Client: An arginine with a long, charged side chain sits on a loop at this site, near a hydrophobic stretch of helix. The target is an NAD(P)-dependent oxidoreductase from Gammaproteobacteria, possibly just one domain of it, and the binder is a nanobody.

Target: MTHRQKKIGFIGIGLMGKPMCLRLLAAGFSVTVWNRSAAKLKPVLDAGATAATSVADLVRQSDVLLLCLADTAVVEMISRTQIFPHVTANTLMIDLSSIAPEATRQLADEAQQVGARWVDAPVSGGTKGAESGTLAIMAGG

Starting binder: QVQLQESGGGLVQAGGSLRLSCAVSGITDDDYYGYWYRQAPGKQRELVAIISRGIPPFYADSAKGRFTISRDNTKNTVYLQMDNLKPEDTAVYYCNAYIDDAYYWGQGTQVTVSS

Modelled complex:
Amino acid sequence: MTHRQKKIGFIGIGLMGKPMCLRLLAAGFSVTVWNRSAAKLKPVLDAGATAATSVADLVRQSDVLLLCLADTAVVEMISRTQIFPHVTANTLMIDLSSIAPEATRQLADEAQQVGARWVDAPVSGGTKGAESGTLAIMAGG
Amino acid sequence: QVQLQESGGGLVQAGGSLRLSCAVSGITDDDYYGYWYRQAPGKQRELVAIISRGIPPFYADSAKGRFTISRDNTKNTVYLQMDNLKPEDTAVYYCNAYIDDAYYWGQGTQVTVSS
Repeated sequence: MTHRQKKIGFIGIGLMGKPMCLRLLAAGFSVTVWNRSAAKLKPVLDAGATAATSVADLVRQSDVLLLCLADTAVVEMISRTQIFPHVTANTLMIDLSSIAPEATRQLADEAQQVGARWVDAPVSGGTKGAESGTLAIMAGG
Repeated sequence: QVQLQESGGGLVQAGGSLRLSCAVSGITDDDYYGYWYRQAPGKQRELVAIISRGIPPFYADSAKGRFTISRDNTKNTVYLQMDNLKPEDTAVYYCNAYIDDAYYWGQGTQVTVSS
């Protein structure tokens, strides 16, 4: 068992999400994962992650949500239909996806309305920078 | 090689219905995001609906309540049922899919709604 107290939900284990999730697991975080294609979860499950059966269940058990999803439309869909209805107070959402700036502003406002905080930390330029920023945000919060 | 082919467009009277089909071929993984987009003359392409396994379908506000996205996994076909059509629904409708970390687009099908 790790000494880290925050429960991390990681949504989207694709080309960019997988290495980031593996780094969090190696750092000792407890991570619950979900991906559209469940077959893509195997590497992170082998590294100690726990699979969620639905995004809603993942959201309800997480203090910090990391999103690394395909595009703006998918981030908007999952946030509005699967995340925001189930967020509890003080949930920190960190979007690692590369989405349109207008959509980020709108989603950040919507998150605030449900008592959550939205932070944009895209993985462009590598997962090491995004990992460092994510850890700093979690320590500050 | 992955290919998307739309069909079912045409001319329809206001208040009428159409069903668009998008046949998806050349895939080895049927676990994908399926999208319908549309583009009216002089306007930007806009999202209409998204379908994915394990998540309820998502609709843009302009489509909600009138359009239904669905898929038939045995035929690898994504559908858009359009009811109560209005002249402002006139556009080229595009099928799009995100499969195995890549996007694929159809060539589009014209829908024209007369008043």

Consultant: The structures are models, and every effect on binding is an estimate that no experiment has tested. Numbering is sequential along each chain, with no antibody scheme. Each mutant is built on the reference, the best design so far, and compared with it.

Client: The binder's Y32 in CDR1 grazes the target's arginine, R36, and its I55 in CDR2 rests on target W34 and Q82. Are Y to G at position 32 and I to R at position 55 tolerated without loss of affinity?

Consultant: No, predicted affinity falls sharply, and no reliable pose emerges. Glycine may loosen CDR1, or arginine may bring charge into a hydrophobic contact.

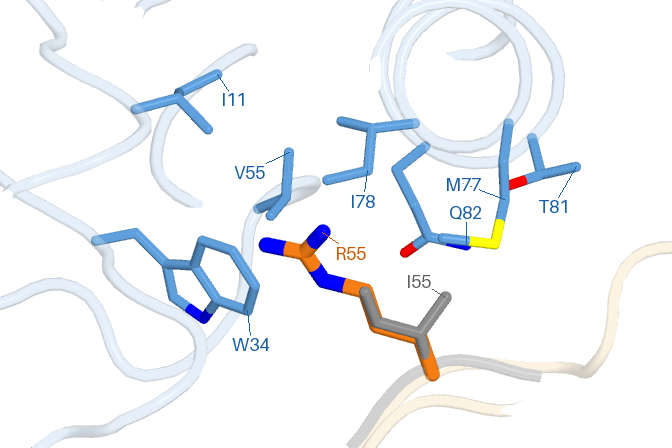
I to R at position 55, overlaid on the earlier pose near target W34, M77 and Q82, with the old side chain gray, the new one orange and target residues blue. Throughout, dashed lines are the polar contacts of just the one model drawn; the description keeps to bonds found in a majority of the models.

Client: The binder's S52 in CDR2 brushes target R36, while its Y103 in CDR3 hydrogen-bonds to target D71 and the backbone of A70. Weaker or stronger with S to R at position 52 and Y to V at position 103?

Consultant: Much weaker in the prediction, with no trustworthy pose. Valine cannot make the tyrosine's hydrogen bonds, and the new arginine may repel R36. Either could be responsible.

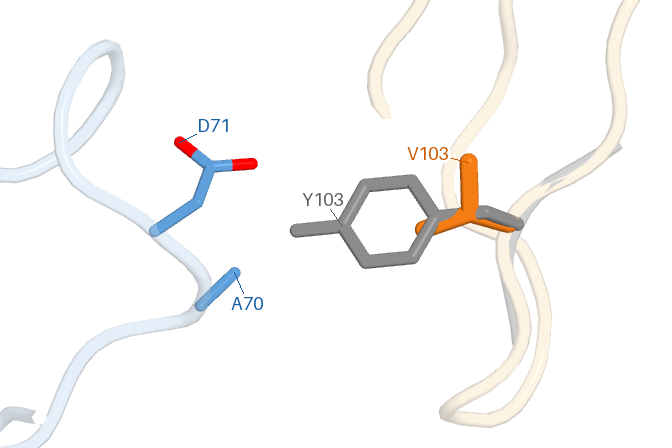
Y to V at position 103, overlaid on the earlier pose beside target A70 and D71.

Client: The binder's Y98 in CDR3 lies against target A70. How does Y to N at position 98, together with S to I at position 52, alter the interaction?

Consultant: The modelled interaction is enhanced, and this mutant becomes the reference. N98 hydrogen-bonds to target R36 through both side chain and backbone, and I52 packs against target M77. A polar partner for arginine and a hydrophobic one for methionine make sense, though the credit cannot be divided.

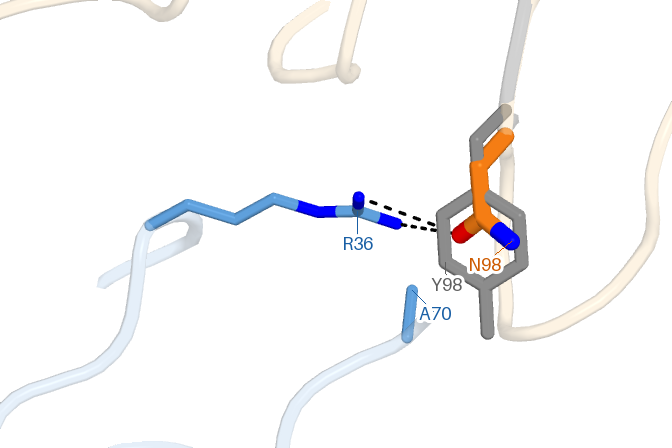
Y to N at position 98, with target R36 and A70.

Client: The binder's Y33 in CDR1 now contacts target R36, A70 and V74, and its P56 in CDR2 skims Q82. Tell me if Y to H at position 33 with P to A at position 56 compromises binding.

Consultant: Yes, predicted binding suffers badly. H33 gains a hydrogen bond to R36 and keeps V74 but loses A70, while A56 only grazes target M77. The smaller ring may cover less surface, or the loop may miss proline's rigidity.

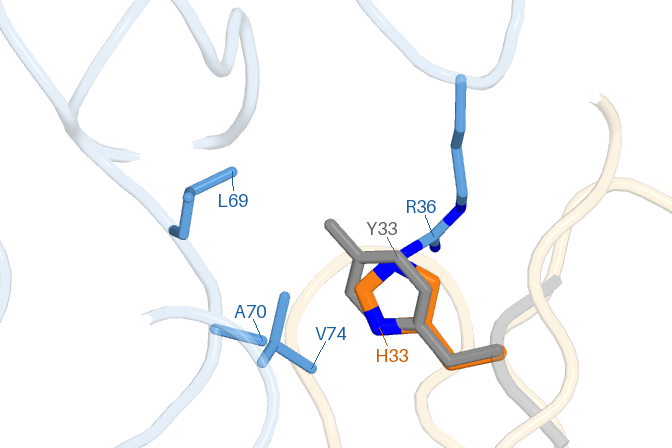
Y to H at position 33, with target R36, A70 and V74.

Client: The binder's I55 currently nestles among target W34, M77, I78 and Q82. In what direction, if any, would I to M at position 55, plus Y to E at position 33, move binding?

Consultant: Steeply downward, by the prediction, and the model finds no dependable pose. Putting a charge where the ring covered hydrophobic target V74 is a plausible cause, but the pair cannot show methionine's own effect.

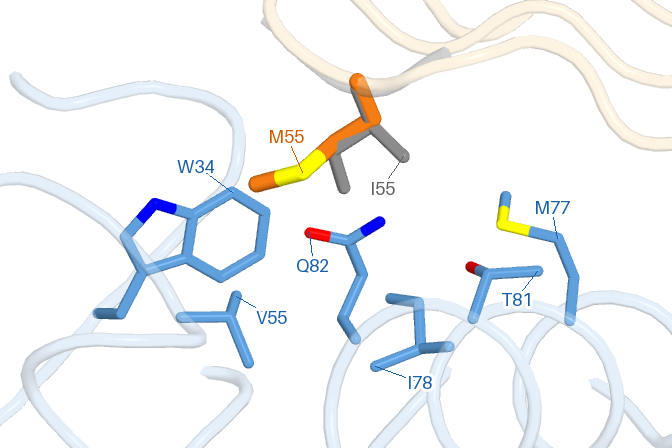
I to M at position 55, overlaid on the earlier pose near target W34, M77, I78 and Q82.

Client: The binder's G54 in CDR2 has no lasting contact with the target. Is G to D at position 54 tolerated?

Consultant: No, the computed affinity drops. Aspartate makes no lasting contact either, so the contacts offer no explanation. Perhaps the loop needs a backbone shape that glycine adopts more easily.

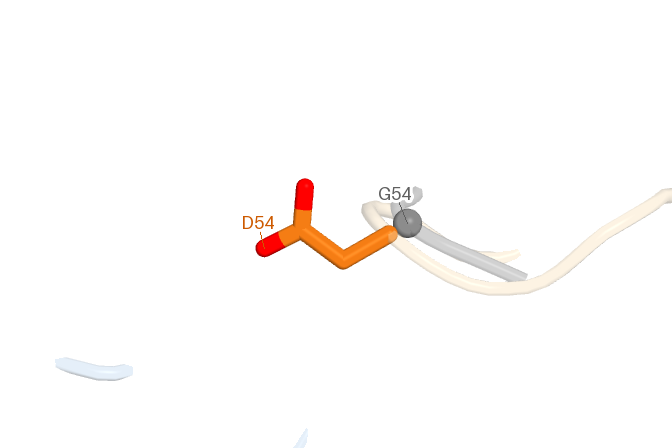
G to D at position 54, with no target residue close enough to be drawn.

Client: The binder's D101 in CDR3 hydrogen-bonds to the backbone of target L15. Weaker or stronger with D to E at position 101?

Consultant: Neither, as predicted, so D101 stays. Glutamate keeps that bond and adds packing against target G14 and L15. The shared acidic group probably matters more than the length.

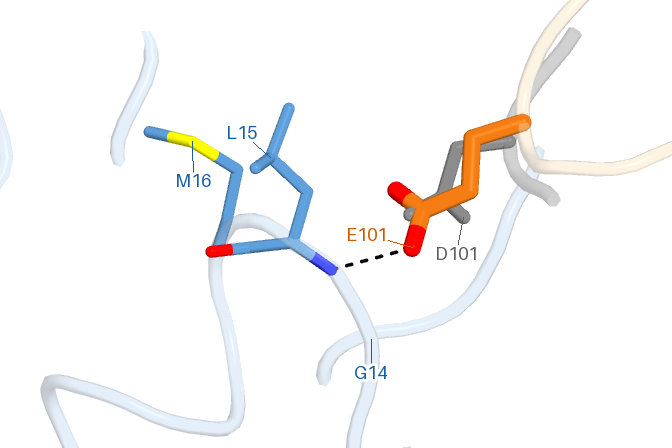
D to E at position 101, with target G14, L15 and M16.

Client: The binder's Y35 in CDR1 hydrogen-bonds to target D71 and packs against it and V74, and its N98 holds R36. What do Y to R at position 35 and N to D at position 98 do to the interaction?

Consultant: They diminish it in the model. R35 forms a salt bridge with D71, and D98 another with R36, but the packing at position 35 goes, as does binder I52's contact with target M77. The charge pairs apparently fail to repay the lost packing and the cost of shedding water.

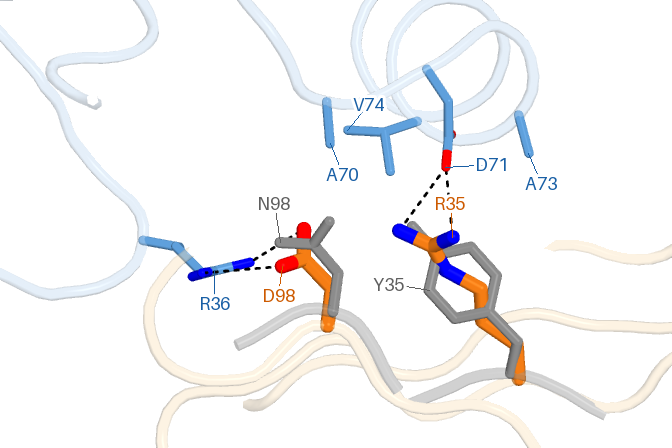
Y to R at position 35 and N to D at position 98, with target R36, D71 and V74.

Client: Tell me if N to D at position 98 alone, replacing the amide that bonds to target R36, compromises binding.

Consultant: Yes, predicted binding is severely compromised, with no reliable pose. A neutral amide seems to suit this spot better. Another acid near the binder's D100 and D101 may be unfavorable, and R35 may have partly offset it in the previous mutant.

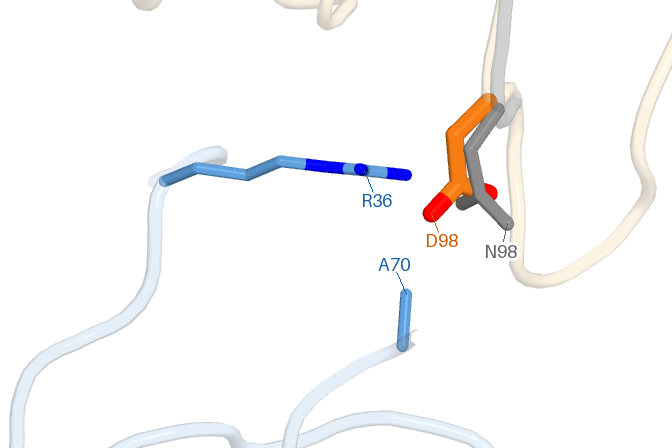
N to D at position 98, overlaid on the earlier pose beside target R36 and A70.

Client: The binder's D31 in CDR1 touches target S37 and hydrogen-bonds to its backbone. Which way, if any, would D to S at position 31 move binding?

Consultant: It is expected to stay put, and the reference is unchanged. Serine still touches S37 without the hydrogen bond, while binder D101 gains a salt bridge to target R36. Position 31 seems not to need its charge.

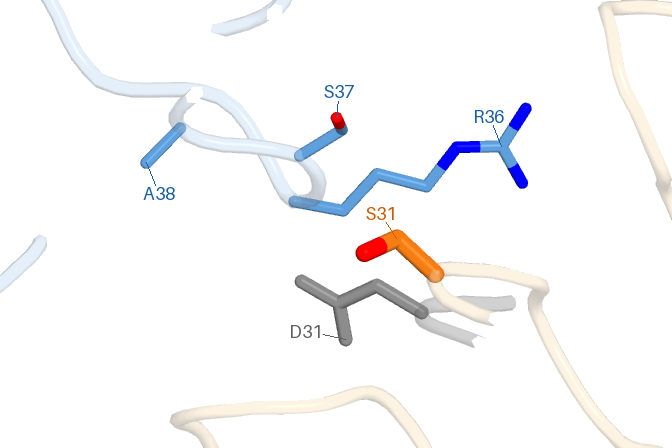
D to S at position 31, with target R36, S37 and A38.

Client: Back to the binder's I55, against target W34, M77, I78 and Q82. Is I to L at position 55 tolerated?

Consultant: No, affinity is predicted to decline. Leucine reaches the same residues, but the binder's I50 loses contact with M77. The different branching may disturb neighboring packing, so hydrophobicity alone seems insufficient.

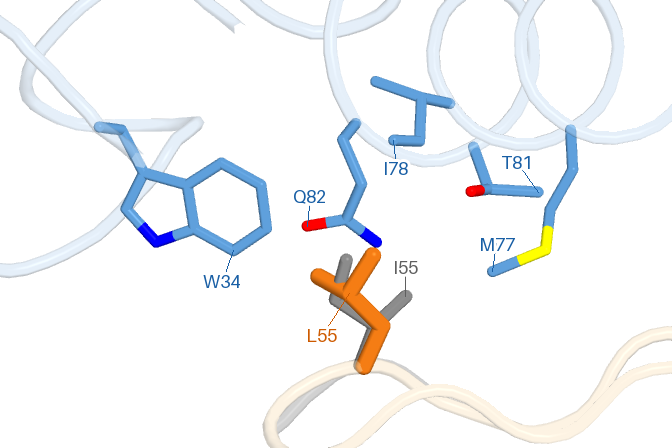
I to L at position 55, with target W34, M77, I78 and Q82.

Client: The binder's F58 in CDR2 leans on target M77. Weaker or stronger with F to N at position 58?

Consultant: Stronger in the prediction, making this the new reference. N58 still touches M77. The binder's Y33 now reaches M77 instead of A70, its Y35 moves from target V74 to A73, and its framework L47 also meets A73. A small polar residue near the target's charged E76 and R80 may let the binder settle better against the helix.

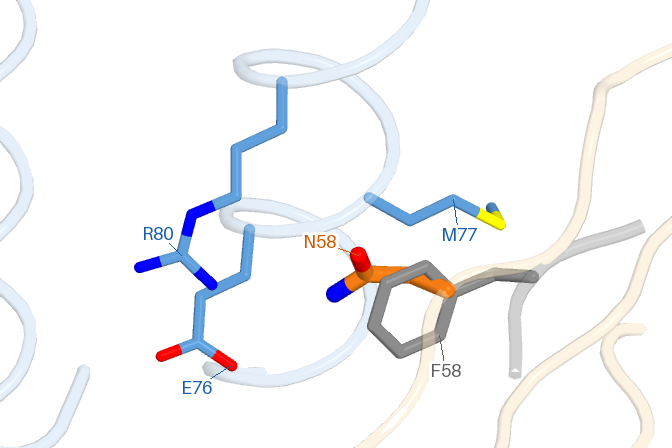
F to N at position 58, with target E76, M77 and R80.

Client: The binder's Y33 now covers target R36, V74 and M77, and its Y35 bonds to D71 and touches A73. How do Y to A at position 33 and Y to F at position 35 alter the interaction?

Consultant: The computed interaction is greatly diminished. A33 retains only R36, and F35, lacking the hydroxyl, loses the D71 bond and rests on target V74. Both the missing ring and the missing hydrogen bond could contribute.

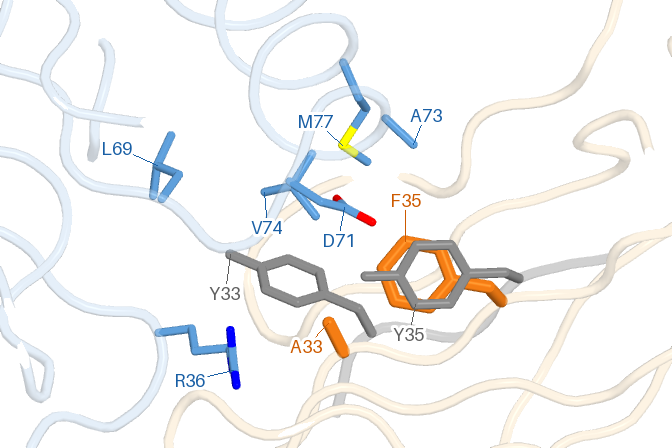
Y to A at position 33 and Y to F at position 35, with target R36, D71, V74 and M77.

Client: Tell me if N to V at position 58, where the binder touches target M77, compromises binding.

Consultant: Yes, according to the model. Valine keeps M77, but binder Y35 and L47 leave target A73, and binder D101 trades its salt bridge with target R36 for a bond to the L15 backbone. Since phenylalanine and valine both trail asparagine, polarity probably counts here as well as size.

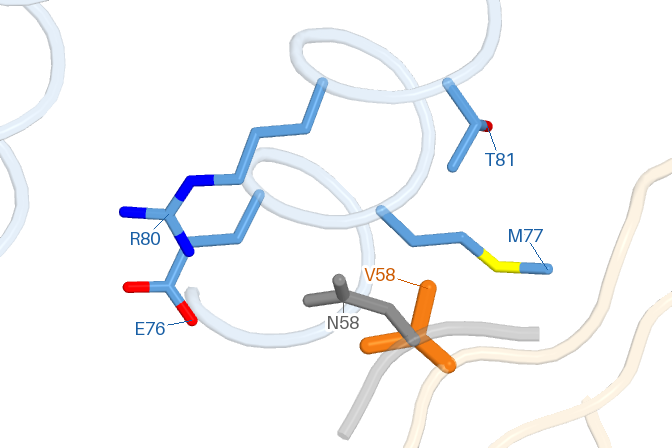
N to V at position 58, with target E76, M77 and R80.

Client: The binder's Y32 still only brushes target R36. In what direction would Y to R at position 32 move binding?

Consultant: Far downward, in the prediction. Arginine makes just as little contact, yet binder Y33 loses target M77, and binder Y35 and L47 lose A73. The tyrosine may be shaping CDR1 so that its neighbors sit well.

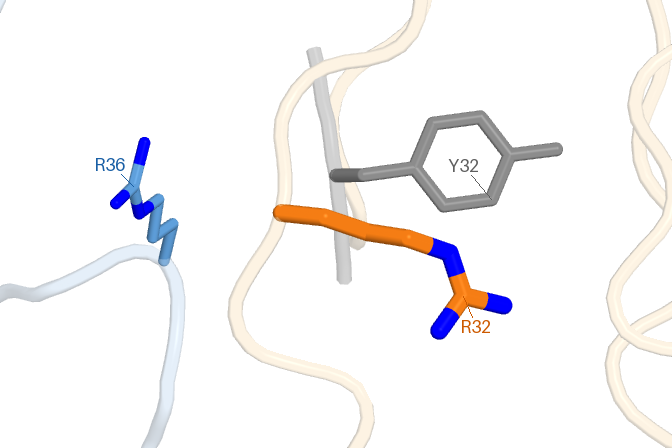
Y to R at position 32, with target R36.

Client: The binder's Y33 spans target R36, V74 and M77, and its Y103 bonds to D71. Are Y to W at position 33 and Y to L at position 103 tolerated?

Consultant: No, the expected loss of affinity is large. W33 keeps those contacts and adds target I78, but binder I52 loses M77, and L103 scarcely reaches D71. Crowding by tryptophan or the lost hydrogen bond could explain it.

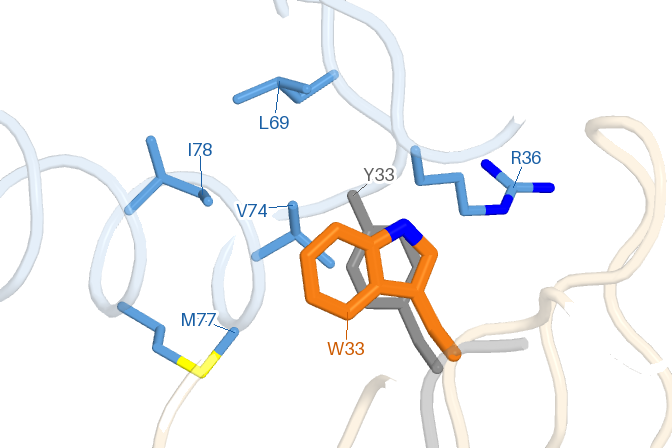
Y to W at position 33, with target R36, V74, M77 and I78.

Client: With the binder's Y32 skimming target R36 and its Y35 bonded to D71, is it weaker or stronger after Y to W at position 32 and Y to E at position 35?

Consultant: Much weaker, as modelled. W32 remains at the margin, while E35 puts negative charge close to D71. Repulsion is a likely contributor, although tryptophan may also unsettle the loop. New salt bridges from binder D31 to target R36 and K40 do not rescue it.

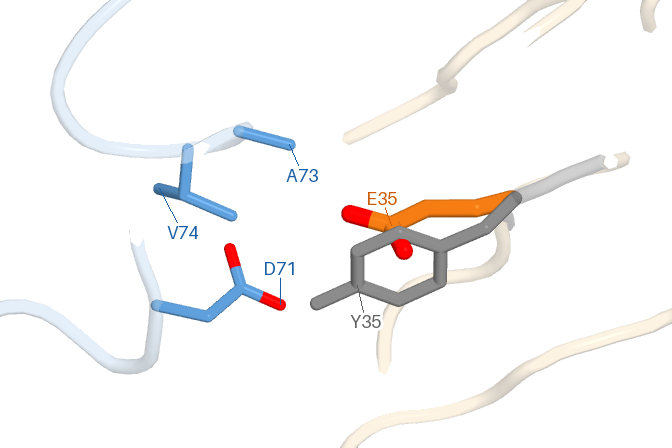
Y to E at position 35, with target D71, A73 and V74.

Client: The binder's D31 now lies against target R36 and S37, and its I55 against W34, M77 and Q82. How do D to N at position 31 and I to M at position 55 alter the interaction?

Consultant: The predicted interaction is enhanced, and both edits enter the reference. N31 packs against R36 and hydrogen-bonds to its backbone, while M55 keeps W34 and Q82 and exchanges M77 for I78. The amide can donate a hydrogen bond, and flexible methionine may fit the patch well, but neither edit is isolated. This does suggest that glutamate at position 33 was the trouble in the earlier methionine mutant.

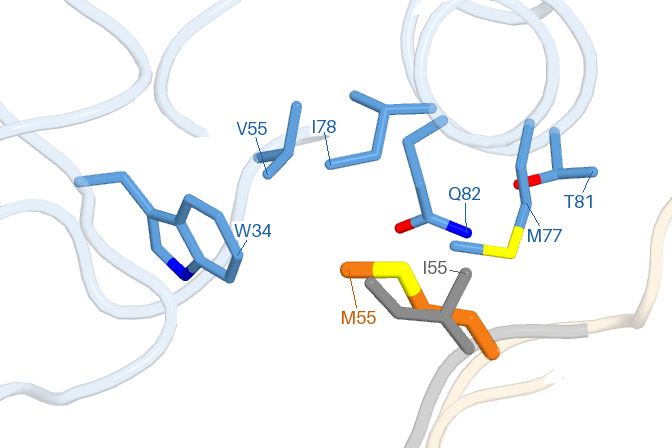
I to M at position 55, with target W34, M77, I78 and Q82.

Client: Which design is best overall?

Consultant: That last mutant, carrying N31, I52, M55, N58 and N98. It is predicted to bind far better than the start, with a confidently modelled interface.

Final binder: QVQLQESGGGLVQAGGSLRLSCAVSGITDDNYYGYWYRQAPGKQRELVAIIIRGMPPNYADSAKGRFTISRDNTKNTVYLQMDNLKPEDTAVYYCNANIDDAYYWGQGTQVTVSS

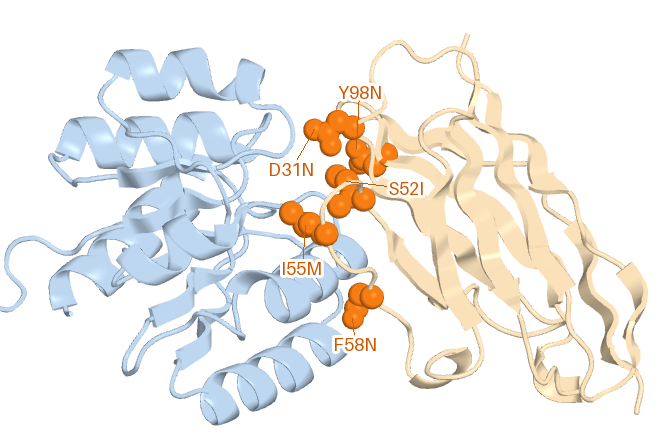
The whole final complex, with the target pale blue, the binder pale orange and side chains that differ from the start as orange spheres.

Client: What does this target want from a binder?

Consultant: The predictions favor neutral hydrogen-bonding partners for target R36 at binder positions 31 and 98, with acids at 100 and 101 reaching target K40 and, from 101, R36 too. They favor tyrosines at 35 and 103 to bond with target D71, and another at 33 to span R36, V74 and M77, although these were only ever replaced alongside other edits.

Along the target's helix, they favor hydrophobic binder residues, L47, I50 and I52, against A73, V74 and M77, with methionine or isoleucine at 55 by target W34 and a small polar asparagine at 58.

They argue against acids at binder positions 33, 35 and 98, leucine at 55, and phenylalanine or valine at 58. They also favor keeping binder Y32 and G54, which make little or no contact but may hold the loops in shape.